# Reviewing nanobody mutations against a cupin barrel protein

The surface this nanobody covers lies on a Cupin 2 conserved barrel domain-containing protein from Acaryochloris. It combines a long, largely polar loop with neighbouring loops and a patch of strands bearing aromatic and charged side chains.

Target sequence: MANLLEIVQKLSGGTSTWASEWVDNFNGNQVEIRVMRGAIANWHTHTDTDEMFVVLSDSVAIDTQNGSFNLVQNDCLVVKAGTQNRARTESTATLMTLISPTP

Starting nanobody: QVQLVETGGGLVQPGGSLRLSCTASGFTFSNYEMNWVRQAPGKGLEWLSGISGLGIFTSYADSVKGRFTISRDNAKNTLYLQMNSLQPDDTAVYFCARLRNPDGPADIDAMAYWGQGTQVTVSS

Modelled complex:
Amino acid sequence: MANLLEIVQKLSGGTSTWASEWVDNFNGNQVEIRVMRGAIANWHTHTDTDEMFVVLSDSVAIDTQNGSFNLVQNDCLVVKAGTQNRARTESTATLMTLISPTP
Amino acid sequence: QVQLVETGGGLVQPGGSLRLSCTASGFTFSNYEMNWVRQAPGKGLEWLSGISGLGIFTSYADSVKGRFTISRDNAKNTLYLQMNSLQPDDTAVYFCARLRNPDGPADIDAMAYWGQGTQVTVSS
Repeated sequence: MANLLEIVQKLSGGTSTWASEWVDNFNGNQVEIRVMRGAIANWHTHTDTDEMFVVLSDSVAIDTQNGSFNLVQNDCLVVKAGTQNRARTESTATLMTLISPTP
Repeated sequence: QVQLVETGGGLVQPGGSLRLSCTASGFTFSNYEMNWVRQAPGKGLEWLSGISGLGIFTSYADSVKGRFTISRDNAKNTLYLQMNSLQPDDTAVYFCARLRNPDGPADIDAMAYWGQGTQVTVSS
């Protein structure tokens, strides 16, 4: 059992632009909590699996080859398999991610 | 096992050009952004350029923008850096690098896999 608020508080205690912690595995997905502070993720693609972003606080943009999605607290986005994407924020954002391990 | 191997370094005169290659194995190359980083003598690591998995998006450090071109050939699992207008300040060991996870921070401190590096020397 994991408490998401405890994980968020632990990660928010640092000053790094990016911090994350594993929560659990669910149907082959790694479930993680991530805090981003003025951060831009790498571009990546999951060829065979979808990826889910859930915004827990503040805001984040998800850039894709087909356009950008601006997500705020309580927004959820599924990025379909084969789509290049990256998360970025100019402020602070707390996310839960469901991502399948990539070969 | 993830492996990255850089080739193509060497000695070149100021104003010259070189093309570096990085051959990748042990992972699905097209899923990952790939990056070039260099380390000049007595200096820290400097990120130079990145390219998205399908090659659609590229980015460059201001120090190399307009002179260096990143590209990739996913059929050959190979990353390239075309370096033009080389100057003595470009003398460094050049590395290709990959994050541990495909969805990770786009910064040098997050690179988990590195090649051995290839030496580039720009000198008269």

Numbering is sequential along each chain, not by an antibody scheme. The target's long loop runs from Ile40 to Thr47, other loops supply Gln65, Gln84 and Thr102, and the strands contribute Trp18, Arg34, Glu51, Phe53 and Ile99. All structures and binding effects here are computed and would need confirming by experiment.

Each trial is compared with the working design, the best so far. Initially this is the starting nanobody, which has no reliable placement on the target.

## Trial 1: arginine in place of Glu33

Consider arginine in place of Glu33 in CDR1, which is predicted to worsen binding. It reverses the charge, but neither version docks convincingly, so contacts cannot explain the loss.

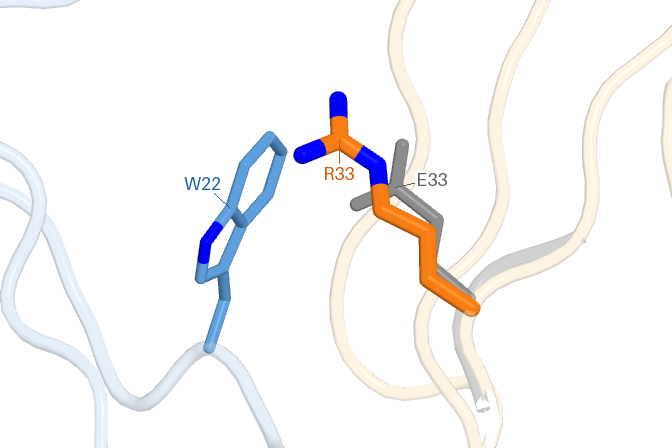
Arginine (orange) in place of Glu33 (gray), with target Trp22 (blue) and the old binder laid onto the new pose. Throughout, dashed lines are the polar contacts of just the one model drawn; only those that persist from model to model count as bonds in the text.

## Trial 2: lysine in place of Tyr32

The modelled interface with lysine in place of Tyr32 is less stable. A CDR1 aromatic ring becomes a flexible cation, and the pose stays too uncertain to interpret.

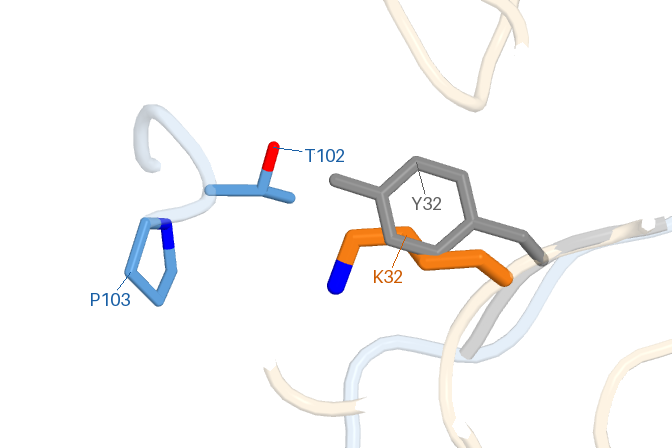
Lysine in place of Tyr32, with target Thr102 and Pro103.

## Trial 3: leucine in place of Phe27, valine in place of Leu54, glutamate in place of Asp103

Computed for these three mutations: weaker binding. They shrink hydrophobic side chains in CDR1 and CDR2 and lengthen an acid in CDR3. No dependable pose emerges, and their effects cannot be separated.

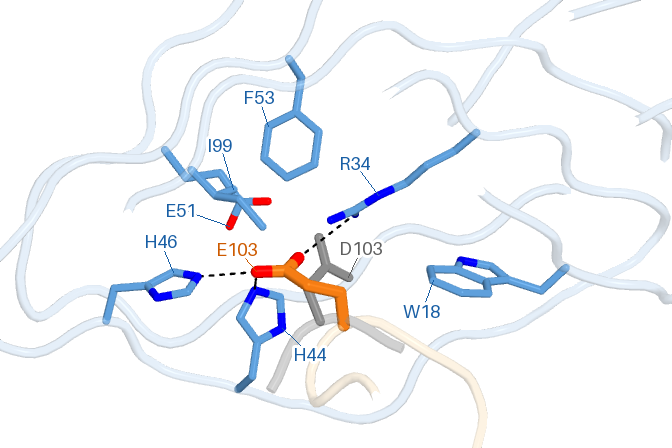
Glutamate in place of Asp103, with target residues including Arg34, His44, His46 and Glu51.

## Trial 4: leucine in place of Ser52

Consider leucine in place of Ser52, which is expected to worsen binding. CDR2 trades a small hydroxyl side chain for hydrophobic bulk, again without trustworthy contacts. The starting nanobody remains the working design.

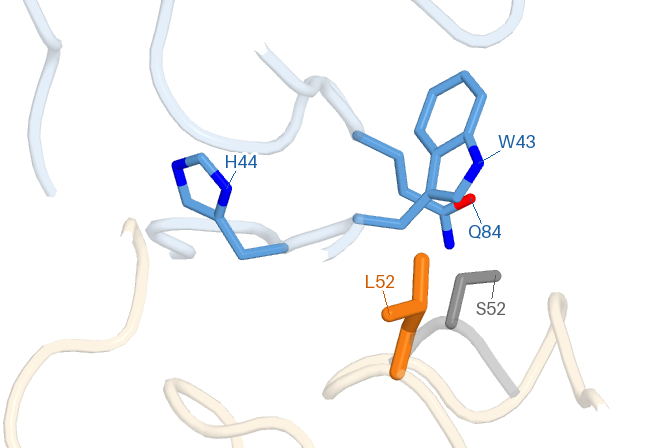
Leucine in place of Ser52, with target Trp43, His44 and Gln84.

## Trial 5: glutamate in place of Thr28, proline in place of Phe57, lysine in place of Arg100

The predicted interface after these mutations is far more stable, and all three are carried forward. The nanobody now takes a well-defined pose, with Pro57 in CDR2 resting against target Trp43. Glu28 in CDR1 and Lys100 in CDR3 make no lasting target contact.

Proline sits well on aromatic rings and restricts its own backbone, so it may help settle CDR2. The mutations arrive together, however, and none can take the credit alone.

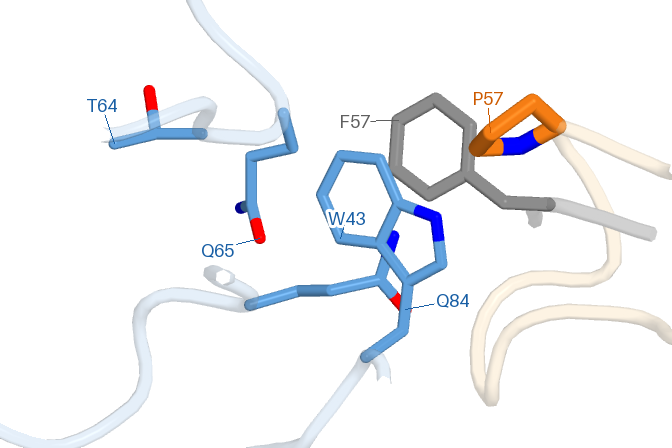
Proline in place of Phe57, with target Trp43, Thr64, Gln65 and Gln84.

## Trial 6: proline in place of Ala106

Computed for proline in place of Ala106: much weaker binding. This CDR3 alanine touches target Asn42 and forms a backbone-to-backbone hydrogen bond with target Ile40. Proline lacks an amide hydrogen and constrains the chain, either of which could break that pairing and explain why the pose becomes uncertain.

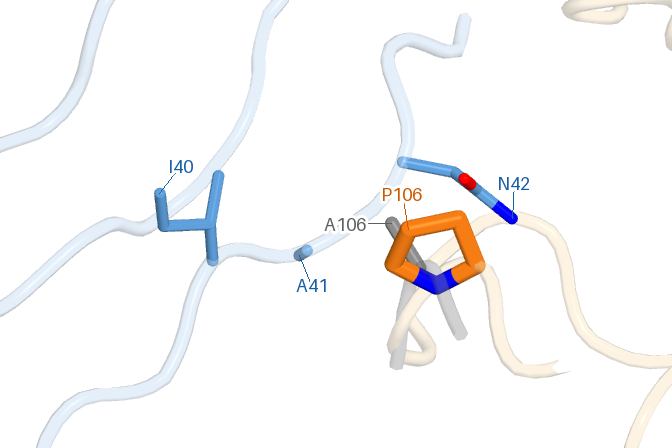
Proline in place of Ala106, with target Ile40, Ala41 and Asn42.

## Trial 7: histidine in place of Ser52

Consider histidine in place of Ser52, which greatly worsens predicted binding. The serine lies against target Trp43 and hydrogen-bonds to target Gln84. The variant has no reliable placement, perhaps because an imidazole ring is too large for that space.

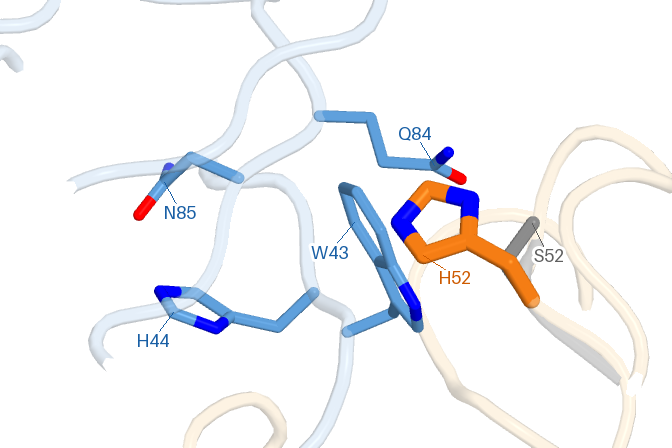
Histidine in place of Ser52, laid onto the earlier design's pose, with target Trp43, His44, Gln84 and Asn85.

## Trial 8: methionine in place of Tyr32, valine in place of Asp103, serine in place of Gly104

The modelled interface after these mutations is less stable. Met32 keeps the tyrosine's contact with target Pro103, and Ser104 keeps the glycine's backbone hydrogen bonds to target Asn42.

Val103 still touches target His44 and Ile99, adds target Trp18, and removes a negative charge near target Glu51. But the aspartate's hydrogen bonds to target His44 and His46 disappear, as does its backbone bond to target Arg34. Binder Glu33 also stops packing against target Trp43. These losses plausibly outweigh the new hydrophobic contact.

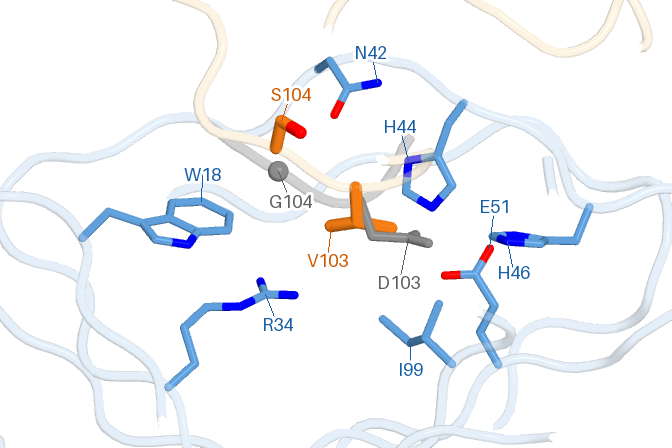
Valine in place of Asp103 and serine in place of Gly104, with target residues including Trp18, Arg34, Asn42 and His44.

## Trial 9: aspartate in place of Glu33

Computed for aspartate in place of Glu33: much weaker binding. Glu33 lies along target Asn42 and Trp43, bonding to the latter's backbone through both its own backbone and its side chain. Aspartate keeps the charge yet leaves the pose unresolved, suggesting that the shorter side chain cannot reach.

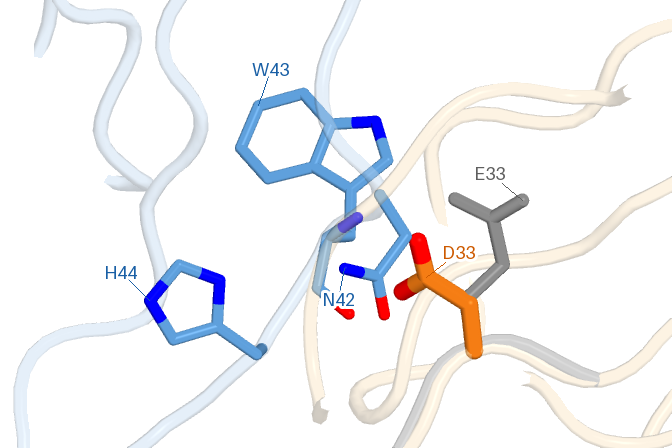
Aspartate in place of Glu33, laid onto the earlier design's pose, with target Asn42, Trp43 and His44.

## Trial 10: glycine in place of Leu54

Consider glycine in place of Leu54, which is predicted to worsen binding sharply. The leucine leans on target Gln65 and Gln84, and its backbone hydrogen-bonds to the latter. Glycine removes the side chain and may loosen CDR2, which could be why the variant no longer docks convincingly.

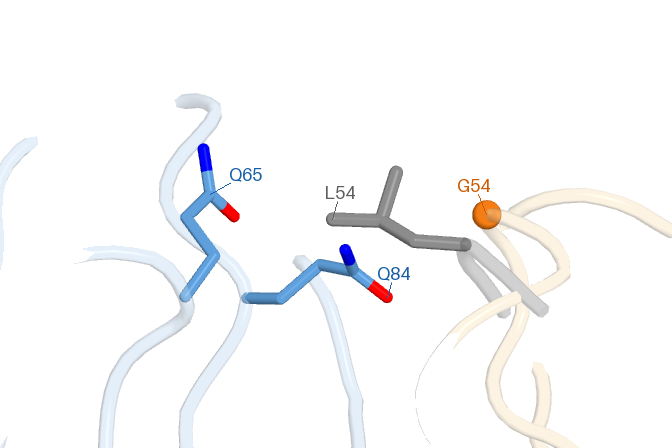
Glycine in place of Leu54, with target Gln65 and Gln84.

## Trial 11: phenylalanine in place of Pro57, glutamate in place of Pro105, tyrosine in place of Ala106

The computed interface after these mutations is far less stable, with no dependable pose. In the working design, Pro57 meets target Trp43, Pro105 meets target Trp18, and Ala106 pairs with target Ile40. Restoring Phe57 may undo the earlier gain, but the two CDR3 mutations could equally be responsible.

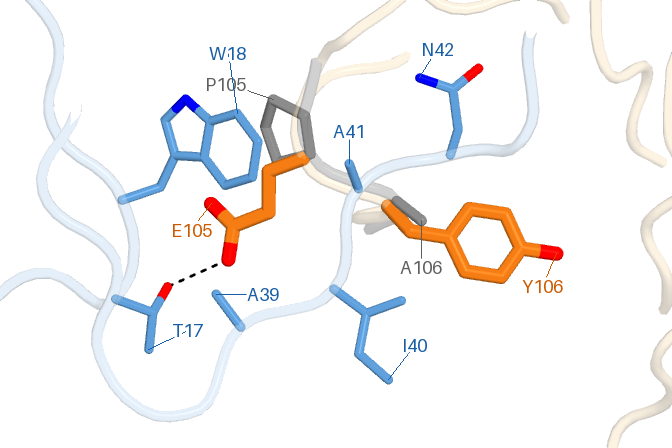
Glutamate in place of Pro105 and tyrosine in place of Ala106, with target residues including Trp18, Ile40 and Asn42.

## Trial 12: leucine in place of Glu33

Computed for leucine in place of Glu33: much weaker binding, with the placement uncertain. Leucine offers packing surface, but its side chain cannot hydrogen-bond to the backbone of target Trp43. Alongside the aspartate and arginine results, this suggests a need for both glutamate's length and its carboxylate.

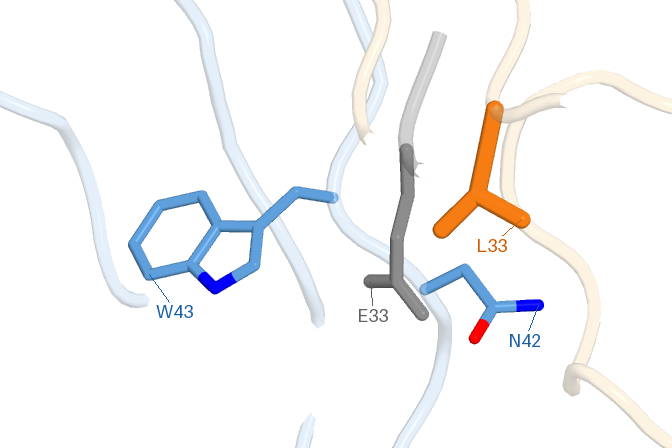
Leucine in place of Glu33, with target Asn42 and Trp43.

## Trial 13: asparagine in place of Gly53, arginine in place of Pro102, glutamate in place of Asp103

Consider these three mutations, which together worsen predicted binding. Each original residue makes backbone hydrogen bonds: Gly53 to target Gln84, Pro102 to target Asn42 and His44, and Asp103 to target Arg34. Larger side chains may disturb this fit, though the variant's pose is too doubtful to show how.

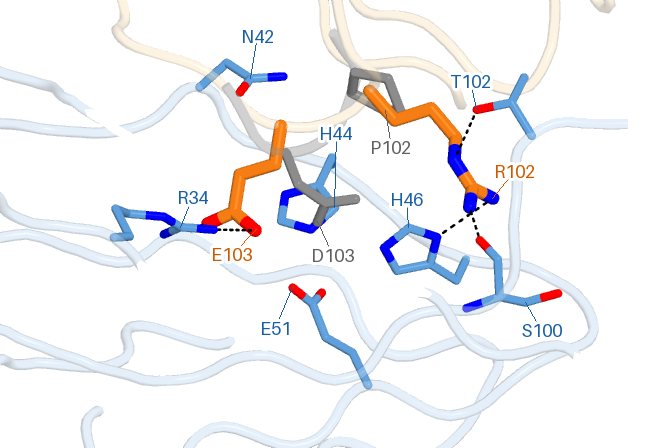
Arginine in place of Pro102 and glutamate in place of Asp103, with target residues including Arg34, Asn42, His44 and Glu51.

## Trial 14: tyrosine in place of Asn31

The modelled interface with tyrosine in place of Asn31 is far less stable. This CDR1 asparagine rests on target Thr45, pairs with its backbone, and hydrogen-bonds to target Thr47. A bulky ring probably cannot reproduce that compact polar fit, and the variant has no settled pose.

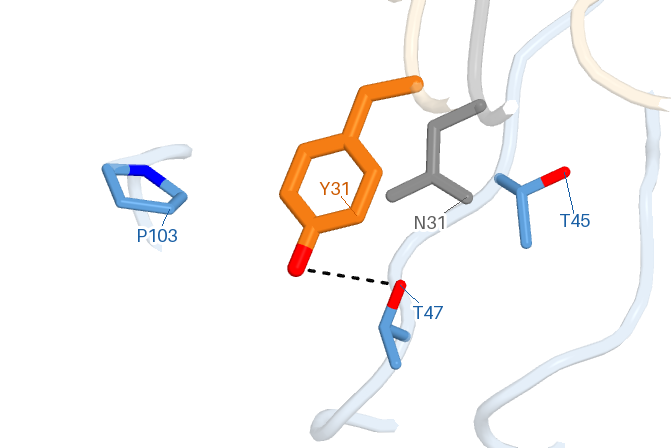
Tyrosine in place of Asn31, with target Thr45, Thr47 and Pro103.

## Trial 15: leucine in place of Pro102

Computed for leucine in place of Pro102: tighter binding, so it joins the working design. The CDR3 proline touches target His44 and Pro103, whereas leucine lies against target His44, His46 and Thr102. The backbone hydrogen bond to target Asn42 survives, while that to His44 goes.

Binder Asp103 also loses its backbone bond to target Arg34 and its contact with target Ile99. Leucine's reach across both histidines may more than repay these losses.

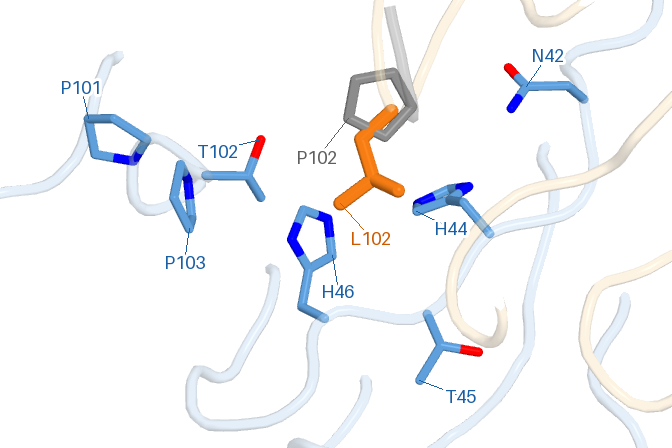
Leucine in place of Pro102, with target residues including Asn42, His44, His46 and Thr102.

## Trial 16: aspartate in place of Asn31, threonine in place of Asp103, glutamate in place of Pro105

The predicted interface after these mutations is less stable. Asp31 preserves the contacts with target Thr45 and Thr47, and Glu105 stays against target Trp18 while adding a hydrogen bond to target Thr17.

Thr103 touches and hydrogen-bonds to target His44, but lacks the salt bridge that Asp103 now makes with target Arg34. That lost charge pair is a plausible cause, although the trial does not isolate it.

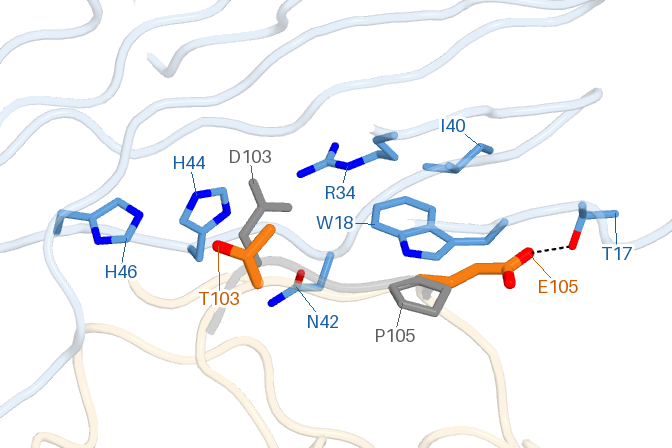
Threonine in place of Asp103 and glutamate in place of Pro105, with target residues including Thr17, Trp18, Arg34 and His44.

## Trial 17: phenylalanine in place of Leu99

Consider phenylalanine in place of Leu99, which improves predicted binding and is kept. Both side chains meet target Asn42. Further along CDR3, Asn101 gains a backbone hydrogen bond to that same residue, and Asp103 regains contact with target Ile99. The larger, stiffer side chain may help by bracing the loop.

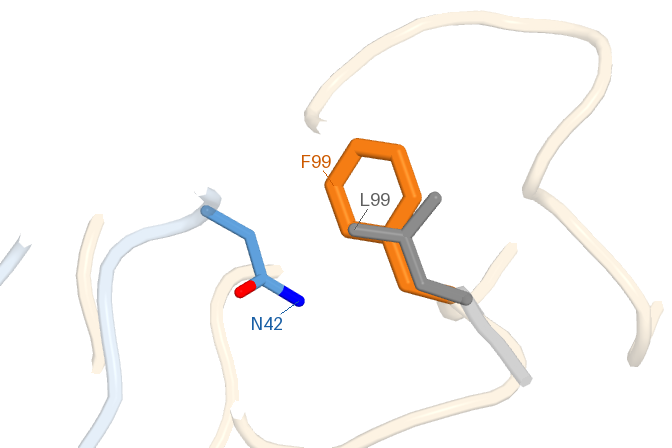
Phenylalanine in place of Leu99, with target Asn42.

## The resulting design and what the target wants

The best design overall, predicted to bind far better than the start, carries Glu28, Pro57, Phe99, Lys100 and Leu102.

Final sequence: QVQLVETGGGLVQPGGSLRLSCTASGFEFSNYEMNWVRQAPGKGLEWLSGISGLGIPTSYADSVKGRFTISRDNAKNTLYLQMNSLQPDDTAVYFCARFKNLDGPADIDAMAYWGQGTQVTVSS

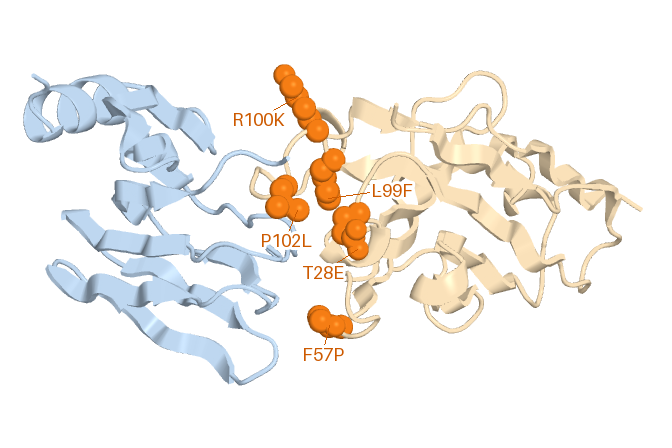
The final complex, with the target pale blue, the binder pale orange, and side chains that differ from the start as orange spheres.

The predictions favor a binder that follows the target's long loop backbone to backbone, through binder Asn31, Glu33, Gly104 and Ala106. They prefer a compact polar residue at binder position 31, glutamate at 33, and alanine over proline at 106.

Around target Trp43 and Gln84, they favor small, polar Ser52 and the hydrophobic side chain of Leu54. Binder Pro57 fits here too, although its benefit is never separated from that of Glu28 and Lys100.

In CDR3, they favor aromatic Phe99 against target Asn42 and aliphatic Leu102 across target His44 and His46. Binder Asp103 appears worth keeping for its salt bridge to target Arg34, despite nearby target Glu51, though every replacement comes with other mutations. The clearest things to avoid are bulky rings at binder positions 31 and 52, a shorter or nonpolar side chain at 33, glycine at 54, and proline at 106.